# A helical minibinder against 2-dehydro-3-deoxy-phosphogluconate aldolase

The starting design was an 81-residue minibinder that laid its first and third helices against 2-dehydro-3-deoxy-phosphogluconate aldolase from Lentisphaerota.

Target sequence: MSDCTFAGQLAKYKIIPVLVLNDIESGLKRCELLCKNGLPVAEITFRTAAAEEIIRAASKEFPEMFLGAGTILNTADLHRAFDAGAKFAVAPGFNPTIVKEAMANRFLFAPGICTPSEIEQAYELGCRFFKFFPAEAAGGVKMLKAIAAPYKHLGIQFMPTGGVTLENAAEWLTLEEVAAAGGTWLNKADAEGIRKAAELAKTL

Starting binder: GPTPEQRIRHRRKAFEVLDEAEAAYEANGGRDPSDAELAAYLRRIEEAYEGHTDDVMIFLRILASTPALVAGLLEVALRQQ

The predicted pose of the binder on its target:
């Protein structure tokens, strides 16, 4: 997989922390803990008012961290994330308006999908990398394999998020069509938990 | 600082410069521009952003994972800090 693609860049890390952060001080401590323990990557969700300013502070403090934004639900938030220094953005669903805006600005962006129709519509707009969300609730590895099968010749890559754990991550990450997996458990993991995730990622 | 609307306009102007630089890069057989050529493009990007240096650096860092031209612009900008 090419290091130049969005999927290829996330594949360097394999496990992508999904963070819900309430203030700059705790957010910077979380980012520091991730960087020091072998996982200098995360998506900071736009579920809290602090997300934009945490991204701004963390991108300056940890410039080598591959830091992105999650839960981007409109074009205003898309611009706020990238203006703050996010290197990528993701959403739980597929909104063509956001996809078109990201492409117009060359933002690395992946919409969320869980149906063949969403895959086909996002692909038509130029997307090649999708969040599969909510991964376990939508049917898990079996579901992703089934909906991806008709499209294997197109080189599409997925990032399952939702219900992925340290225990099941390898089942997801050994699939040819999975570049990375979103790890919500890493929002609260300690240094040892982060190191375990980073060690697992290295074996895959 | 700039409003969200101003940042969108600044970025669009900066993309006009980048599009010109990329067209020249392709016309020159994909050969890397000189440092002097990169510095000239960088000055025009700085003018597009009306002197808001932090926004210029964000623009370049977001795009540096793409073509080698943008990586070169970022390297020149970092040396000037």
């Amino acid at each position: 997989m090419s290091d130049c693609t969005f999927a290829g860049q996330l594949a360097k890390y394999k496990i992508i922390p999904v963070l819900v952060l309430n203030d700059i001080e705790s957010g910077l401590k979380r980012c520091e803990l991730l960087c020091k323990n072998g996982l200098p990557v995360a998506e900071i969700t736009f579920r809290t008012a602090a997300a934009e300013e945490i991204i701004r502070a963390a991108s300056k403090e940890f410039p080598e961290m591959f830091l992105g934004a999650g839960t981007i639900l409109n074009t205003a938030d898309l611009h706020r994330a990238f203006d703050a220094g996010a290197k990528f953005a993701v959403a739980p669903g597929f909104n063509p308006t956001i996809v078109k805006e990201a492409m117009a600005n060359r933002f690395l962006f992946a919409p969320g999908i869980c149906t063949p129709s969403e895959i086909e519509q996002a692909y038509e707009l130029g997307c090649r990398f999708f969040k599969f969300f909510p991964a376990e609730a939508a049917g898990g590895v079996k579901m992703l394999k089934a909906i991806a099968a008709p499209y294997k010749h197109l080189g599409i890559q997925f990032m399952p998020t939702g219900g992925v754990t340290l225990e099941n991550a390898a089942e997801w990450l050994t699939l040819e069509e999975v570049a990375a997996a979103g790890g919500t458990w890493l929002n609260k993991a300690d240094a040892e938990g982060i190191r375990k995730a980073a060690e697992l990622a290295k074996t895959l | 600082g700039p409003t969200p609307e101003q940042r969108i306009r600044h970025r669009r102007k900066a993309f006009e410069v980048l599009d010109e630089a990329e067209a020249a890069y392709e016309a020159n057989g994909g050969r890397d521009p000189s440092d002097a050529e990169l510095a000239a493009y960088l000055r025009r990007i700085e003018e597009a952003y009306e002197g808001h240096t932090d926004d210029v650096m964000i623009f370049l860092r977001i795009l540096a994972s793409t073509p080698a031209l943008v990586a070169g612009l970022l390297e020149v900008a970092l040396r000037q800090q």

All structures and binding effects described here were computed, not measured.

On binder helix 1, R7 lay against target D83, near the like charge of target R56, and I8 touched target H79. Binder R11 engaged the target's H79, D83, N105 and F107. Binder F15 rested on target N105 and R106, while binder D19 and E22 formed salt bridges with that arginine. From helix 3, I58, I62 and L63 met target D83, F82 and R106, respectively.

Each mutant was made from, and compared with, the best design so far, called the parent. Replacements always refer to the binder.

## The surface around target F82, D83 and R106

R7->G + D19->Q removed the side chain on target D83 and the charge paired with target R106. It left the design a weaker predicted binder, with no reliable pose. Lost charge pairing or glycine's helix-loosening tendency could have contributed.

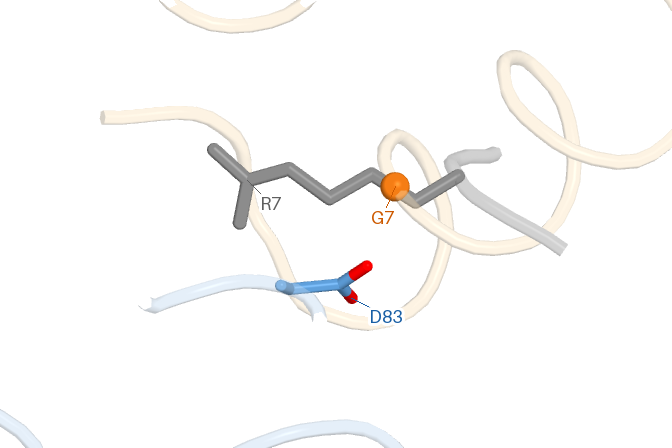
R7->G beside target D83, with the old side chain in gray, the new residue in orange and the target in blue. These views use one predicted model apiece and draw its polar contacts as dashes; some don't hold up in repeat predictions, and the text doesn't count them.

I62->Q put an amide where isoleucine had touched target F82. Introducing it greatly increased predicted affinity, and this mutant became the parent. Q62 hydrogen-bonded to the backbone of target F82 and A86 and touched K87, suggesting that this site suited a polar partner. The pose shifted too: binder I58 met target G85, and binder R11 traded its bonds with target H79 and D83 for hydrogen bonds to the backbone of target N105 and R106.

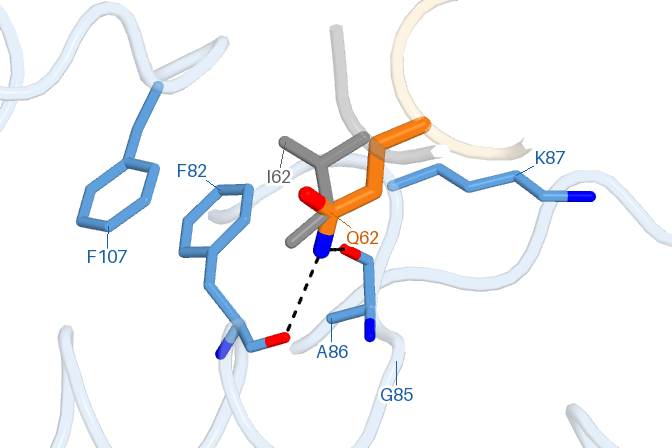
I62->Q among target F82, G85, A86, K87 and F107.

F15->D + R61->E placed acids at positions that had contacted target R106 and P63. This mutant was expected to bind far more weakly than the parent. It had no dependable pose, perhaps because both contacts relied on nonpolar surface that the acids lacked.

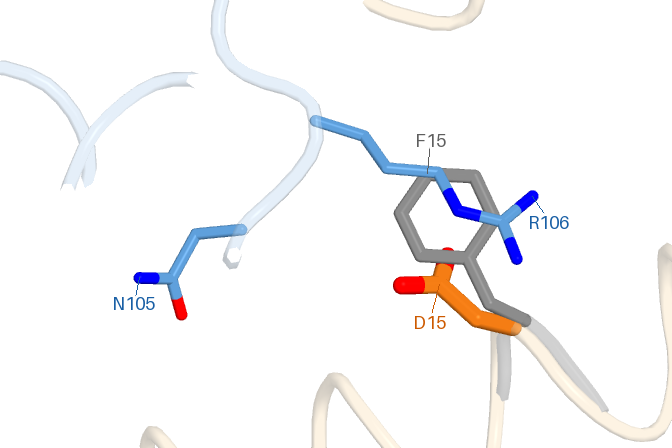
F15->D, laid onto the parent's pose, near target N105 and R106.

I8->Y + T53->F enlarged the residue on target H79 and another without a lasting target contact. This form was predicted to perform far worse than the parent. Y8 kept its neighbor and hydrogen-bonded to target E101, but the pose shifted, and binder R11 exchanged its backbone bonds for other contacts. That rearrangement may have outweighed the added bond.

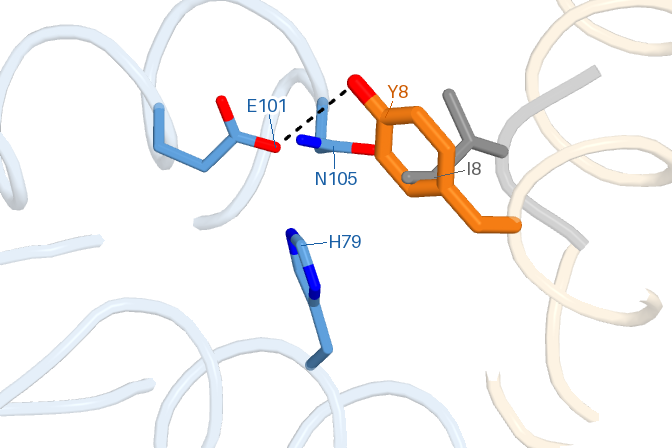
I8->Y near target H79, E101 and N105.

Under R7->P, which replaced the arginine lying on target D83, computed affinity fell steeply. Proline only grazed that aspartate, although binder T3 gained contact with target H79. Lacking a backbone amide hydrogen, proline probably disturbed helix 1.

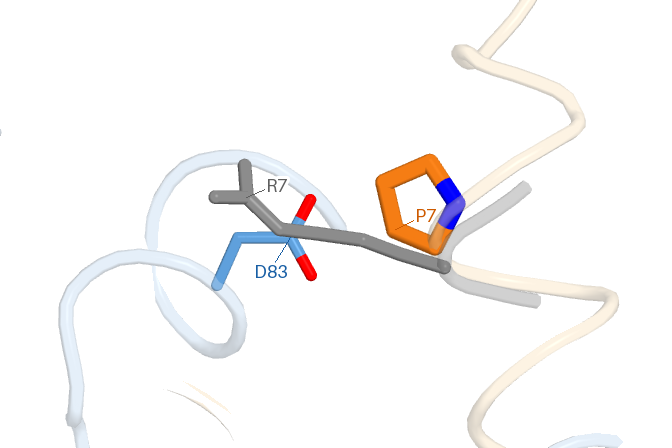
R7->P beside target D83.

I58->L rebranched the side chain resting on target G85. It left the design a much weaker predicted binder. Leucine lay against target D83 instead, suggesting that shape mattered beyond hydrophobicity.

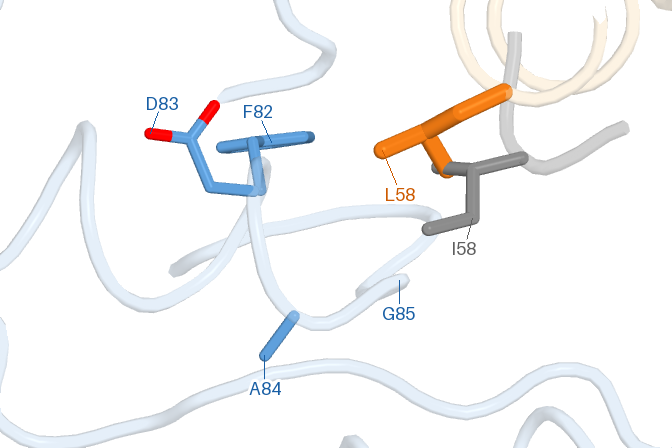
I58->L near target F82, D83, A84 and G85.

I8->L made the same exchange against target H79. Introducing it greatly decreased modelled affinity. That contact survived, binder R7 gained a salt bridge with target D83, and binder Q62 lost touch with target K87. These small changes did not explain so large a loss.

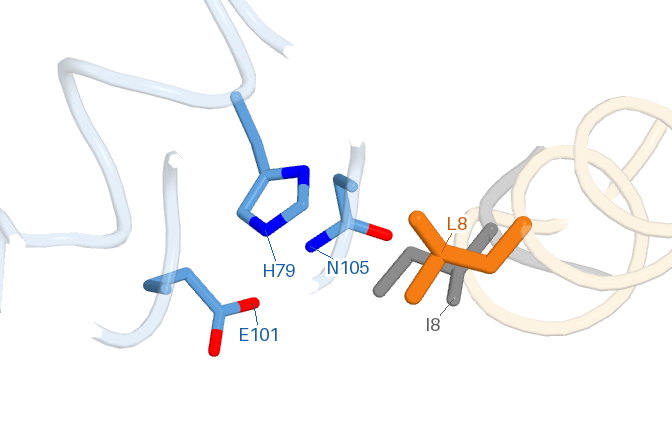
I8->L near target H79, E101 and N105.

R11->K altered the residue that bonded to the backbone of target N105 and R106 and leaned on F107. The mutant was expected to bind much more weakly than the parent. Lysine merely brushed target N105. It kept the charge, but apparently could not substitute for arginine's reach and flat, multiply hydrogen-bonding guanidinium group.

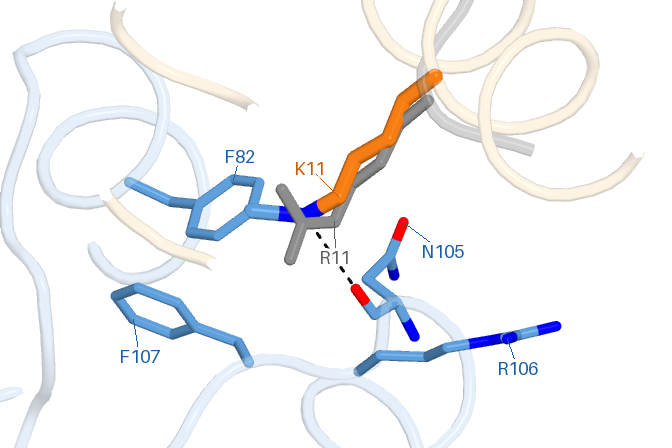
R11->K among target F82, N105, R106 and F107.

## Helix 1 and the junction of helices 3 and 4

L18->V + A68->P changed residues in helices 1 and 4, neither in regular contact with the target. This form performed better than the parent in the predictions, and both replacements were carried forward. Neither new residue made a steady contact. An effect on the binder's own conformation was plausible, but could not be assigned to either alone.

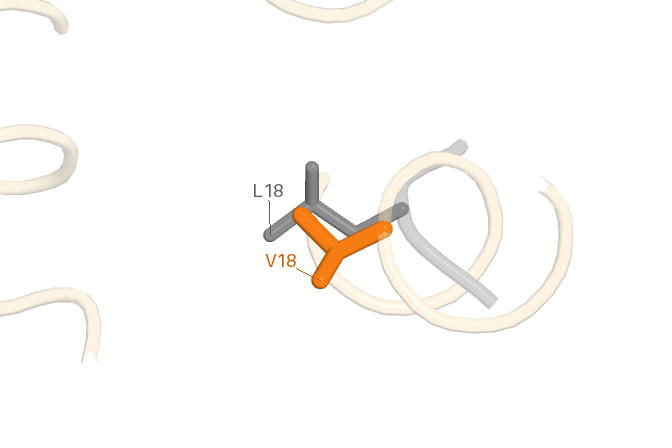
L18->V, with no target residue close enough to draw.

S65->I enlarged a residue that had only skimmed target C4. Predicted affinity moved upward, and this mutant became the parent. I65 nestled against target Q9, F66 and L108, and its backbone hydrogen-bonded to that glutamine. The larger side chain probably covered a hydrophobic patch that serine had left exposed.

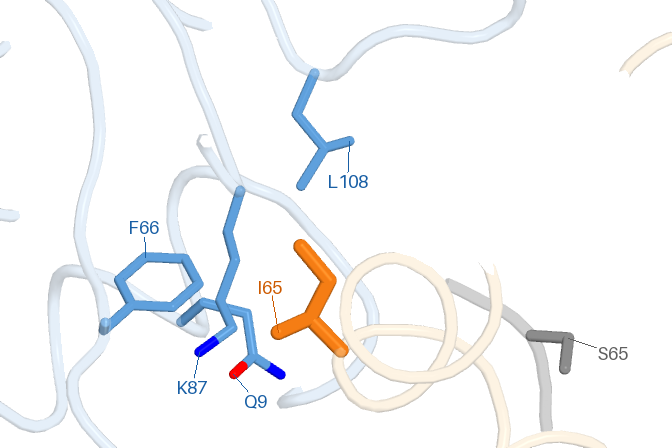
S65->I near target Q9, F66, K87 and L108, with the old binder laid onto the new pose.

R7->Y + Q62->T replaced both the contact with target D83 and the amide bonded to the backbone of target F82 and A86. The pair left a far weaker predicted binder. It adopted a different pose, with Y7 against target C4, T5, F6, Q9 and L108, and T62 disengaged. Threonine may have been too short to replace glutamine, though tyrosine could also have driven the move.

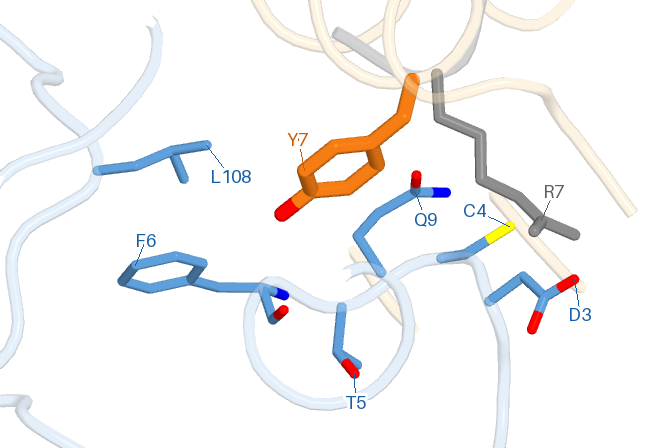
R7->Y near target C4, T5, F6, Q9 and L108, with the old binder laid onto the new pose.

F15->L removed the aromatic ring lying on target R106. Introducing it decreased computed affinity. Leucine touched target N105 and R106, and binder E22 gained a salt bridge to the latter, but binder R11 lost its bond to that arginine's backbone. A flat ring may have supported this arrangement better.

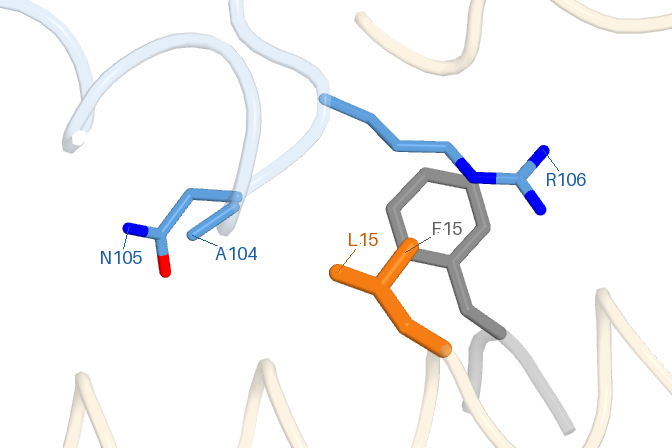
F15->L near target A104, N105 and R106.

P68->L replaced a proline in glancing contact with target C4. The mutant was expected to bind more weakly than the parent. Leucine found no steady partner, and binder I65 lost its packing against target Q9, F66 and L108. Proline's rigidity may therefore have helped position the end of helix 3.

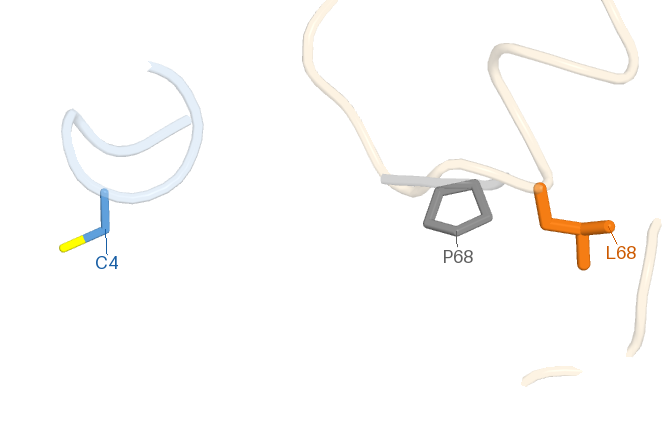
P68->L beside target C4.

## Charged side chains and binder loops

R11->T shortened the residue holding the target's N105 to F107 segment. This form was predicted to perform far worse than the parent. No convincing pose emerged; threonine presumably could not reach the target backbone.

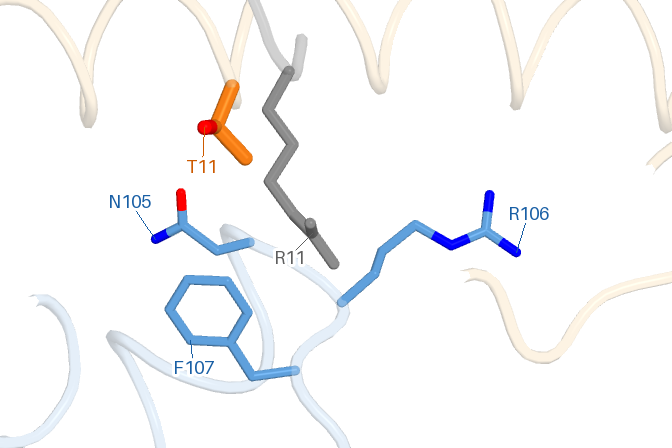
R11->T near target N105, R106 and F107.

Under D19->E, which lengthened the acid paired with target R106, modelled affinity moved downward. Glutamate kept the salt bridge and added packing against the arginine, so the contacts offered no clear explanation. Ordering a more flexible side chain may have carried a cost.

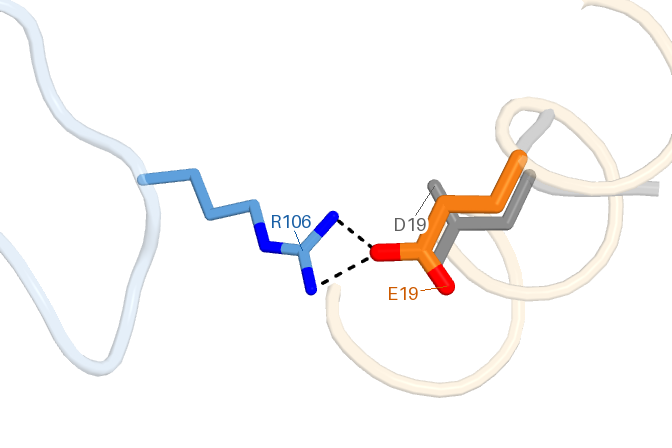
D19->E beside target R106.

D54->E + P67->S changed residues that had lightly touched target K60 and C4, respectively. It left the design a weaker predicted binder. E54 formed a salt bridge with target K60, but S67 had no stable contact, binder R11 lost its bond to the target R106 backbone, and binder R61 left target P63. The new charge pair apparently did not offset these losses or a looser loop.

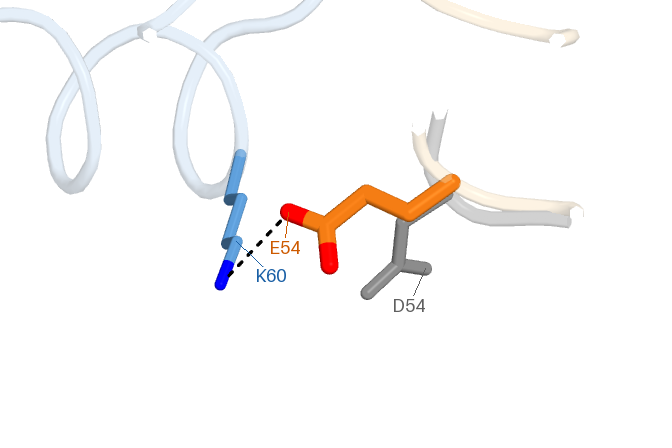
D54->E beside target K60.

D32->L made a loop residue hydrophobic at a position without sustained target contact. Introducing it left predicted affinity essentially unchanged, and the parent was retained. Leucine did not engage the target either, which probably explained the indifference.

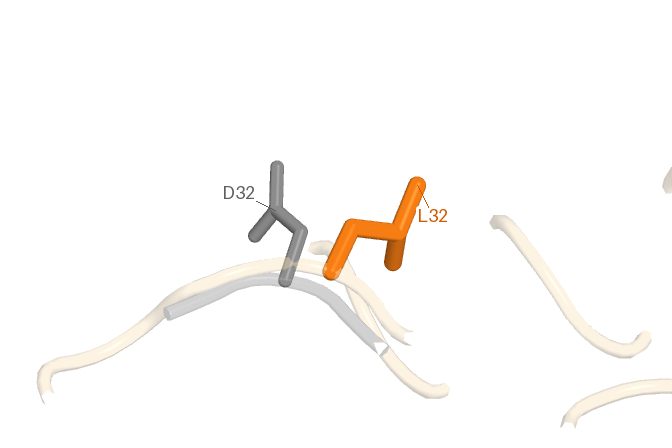
D32->L, with no target residue near enough to show.

R11->I put a branched hydrocarbon in place of the arginine engaging target N105, R106 and F107. The mutant was expected to bind far more weakly than the parent. It could not be placed reliably, consistent with a need for a long hydrogen-bond donor here.

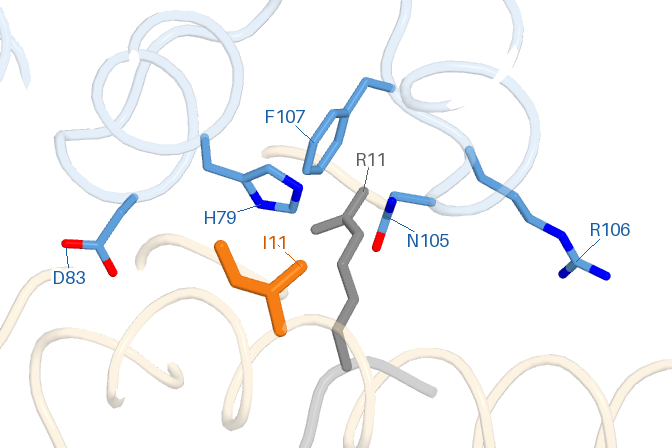
R11->I among target H79, D83, N105, R106 and F107.

## The interface as a whole

The best design carried L18->V + I62->Q + S65->I + A68->P. It had a confidently modelled interface and was predicted to bind far better than the start.

Its sequence: GPTPEQRIRHRRKAFEVVDEAEAAYEANGGRDPSDAELAAYLRRIEEAYEGHTDDVMIFLRQLAITPPLVAGLLEVALRQQ

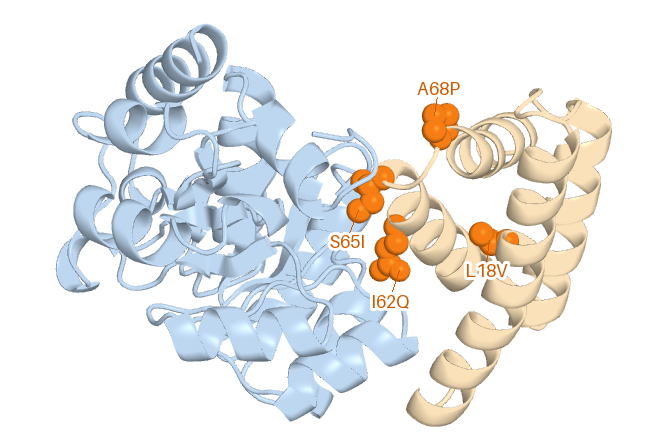
The final complex, with the target in pale blue, the binder in pale orange and side chains differing from the start as orange spheres.

The predictions favored a binder that reached the target's backbone with long polar side chains: arginine at binder position 11 for target N105 and R106, and glutamine at 62 for target F82 and A86. Around these, they favored isoleucines at binder positions 8, 58 and 65, resting on target H79, G85 and the Q9, F66 and L108 patch, respectively. Target R106 was best served by binder F15 and D19. Binder R7 was worth keeping against target D83, and binder P68 seemed to help indirectly.

The predictions disfavored lysine, threonine or isoleucine at binder position 11, proline at 7, and even conservative exchanges at 8, 15, 19 and 58. Extra salt bridges or hydrogen bonds did not rescue mutants in which binder R11 lost part of its hold on the target backbone.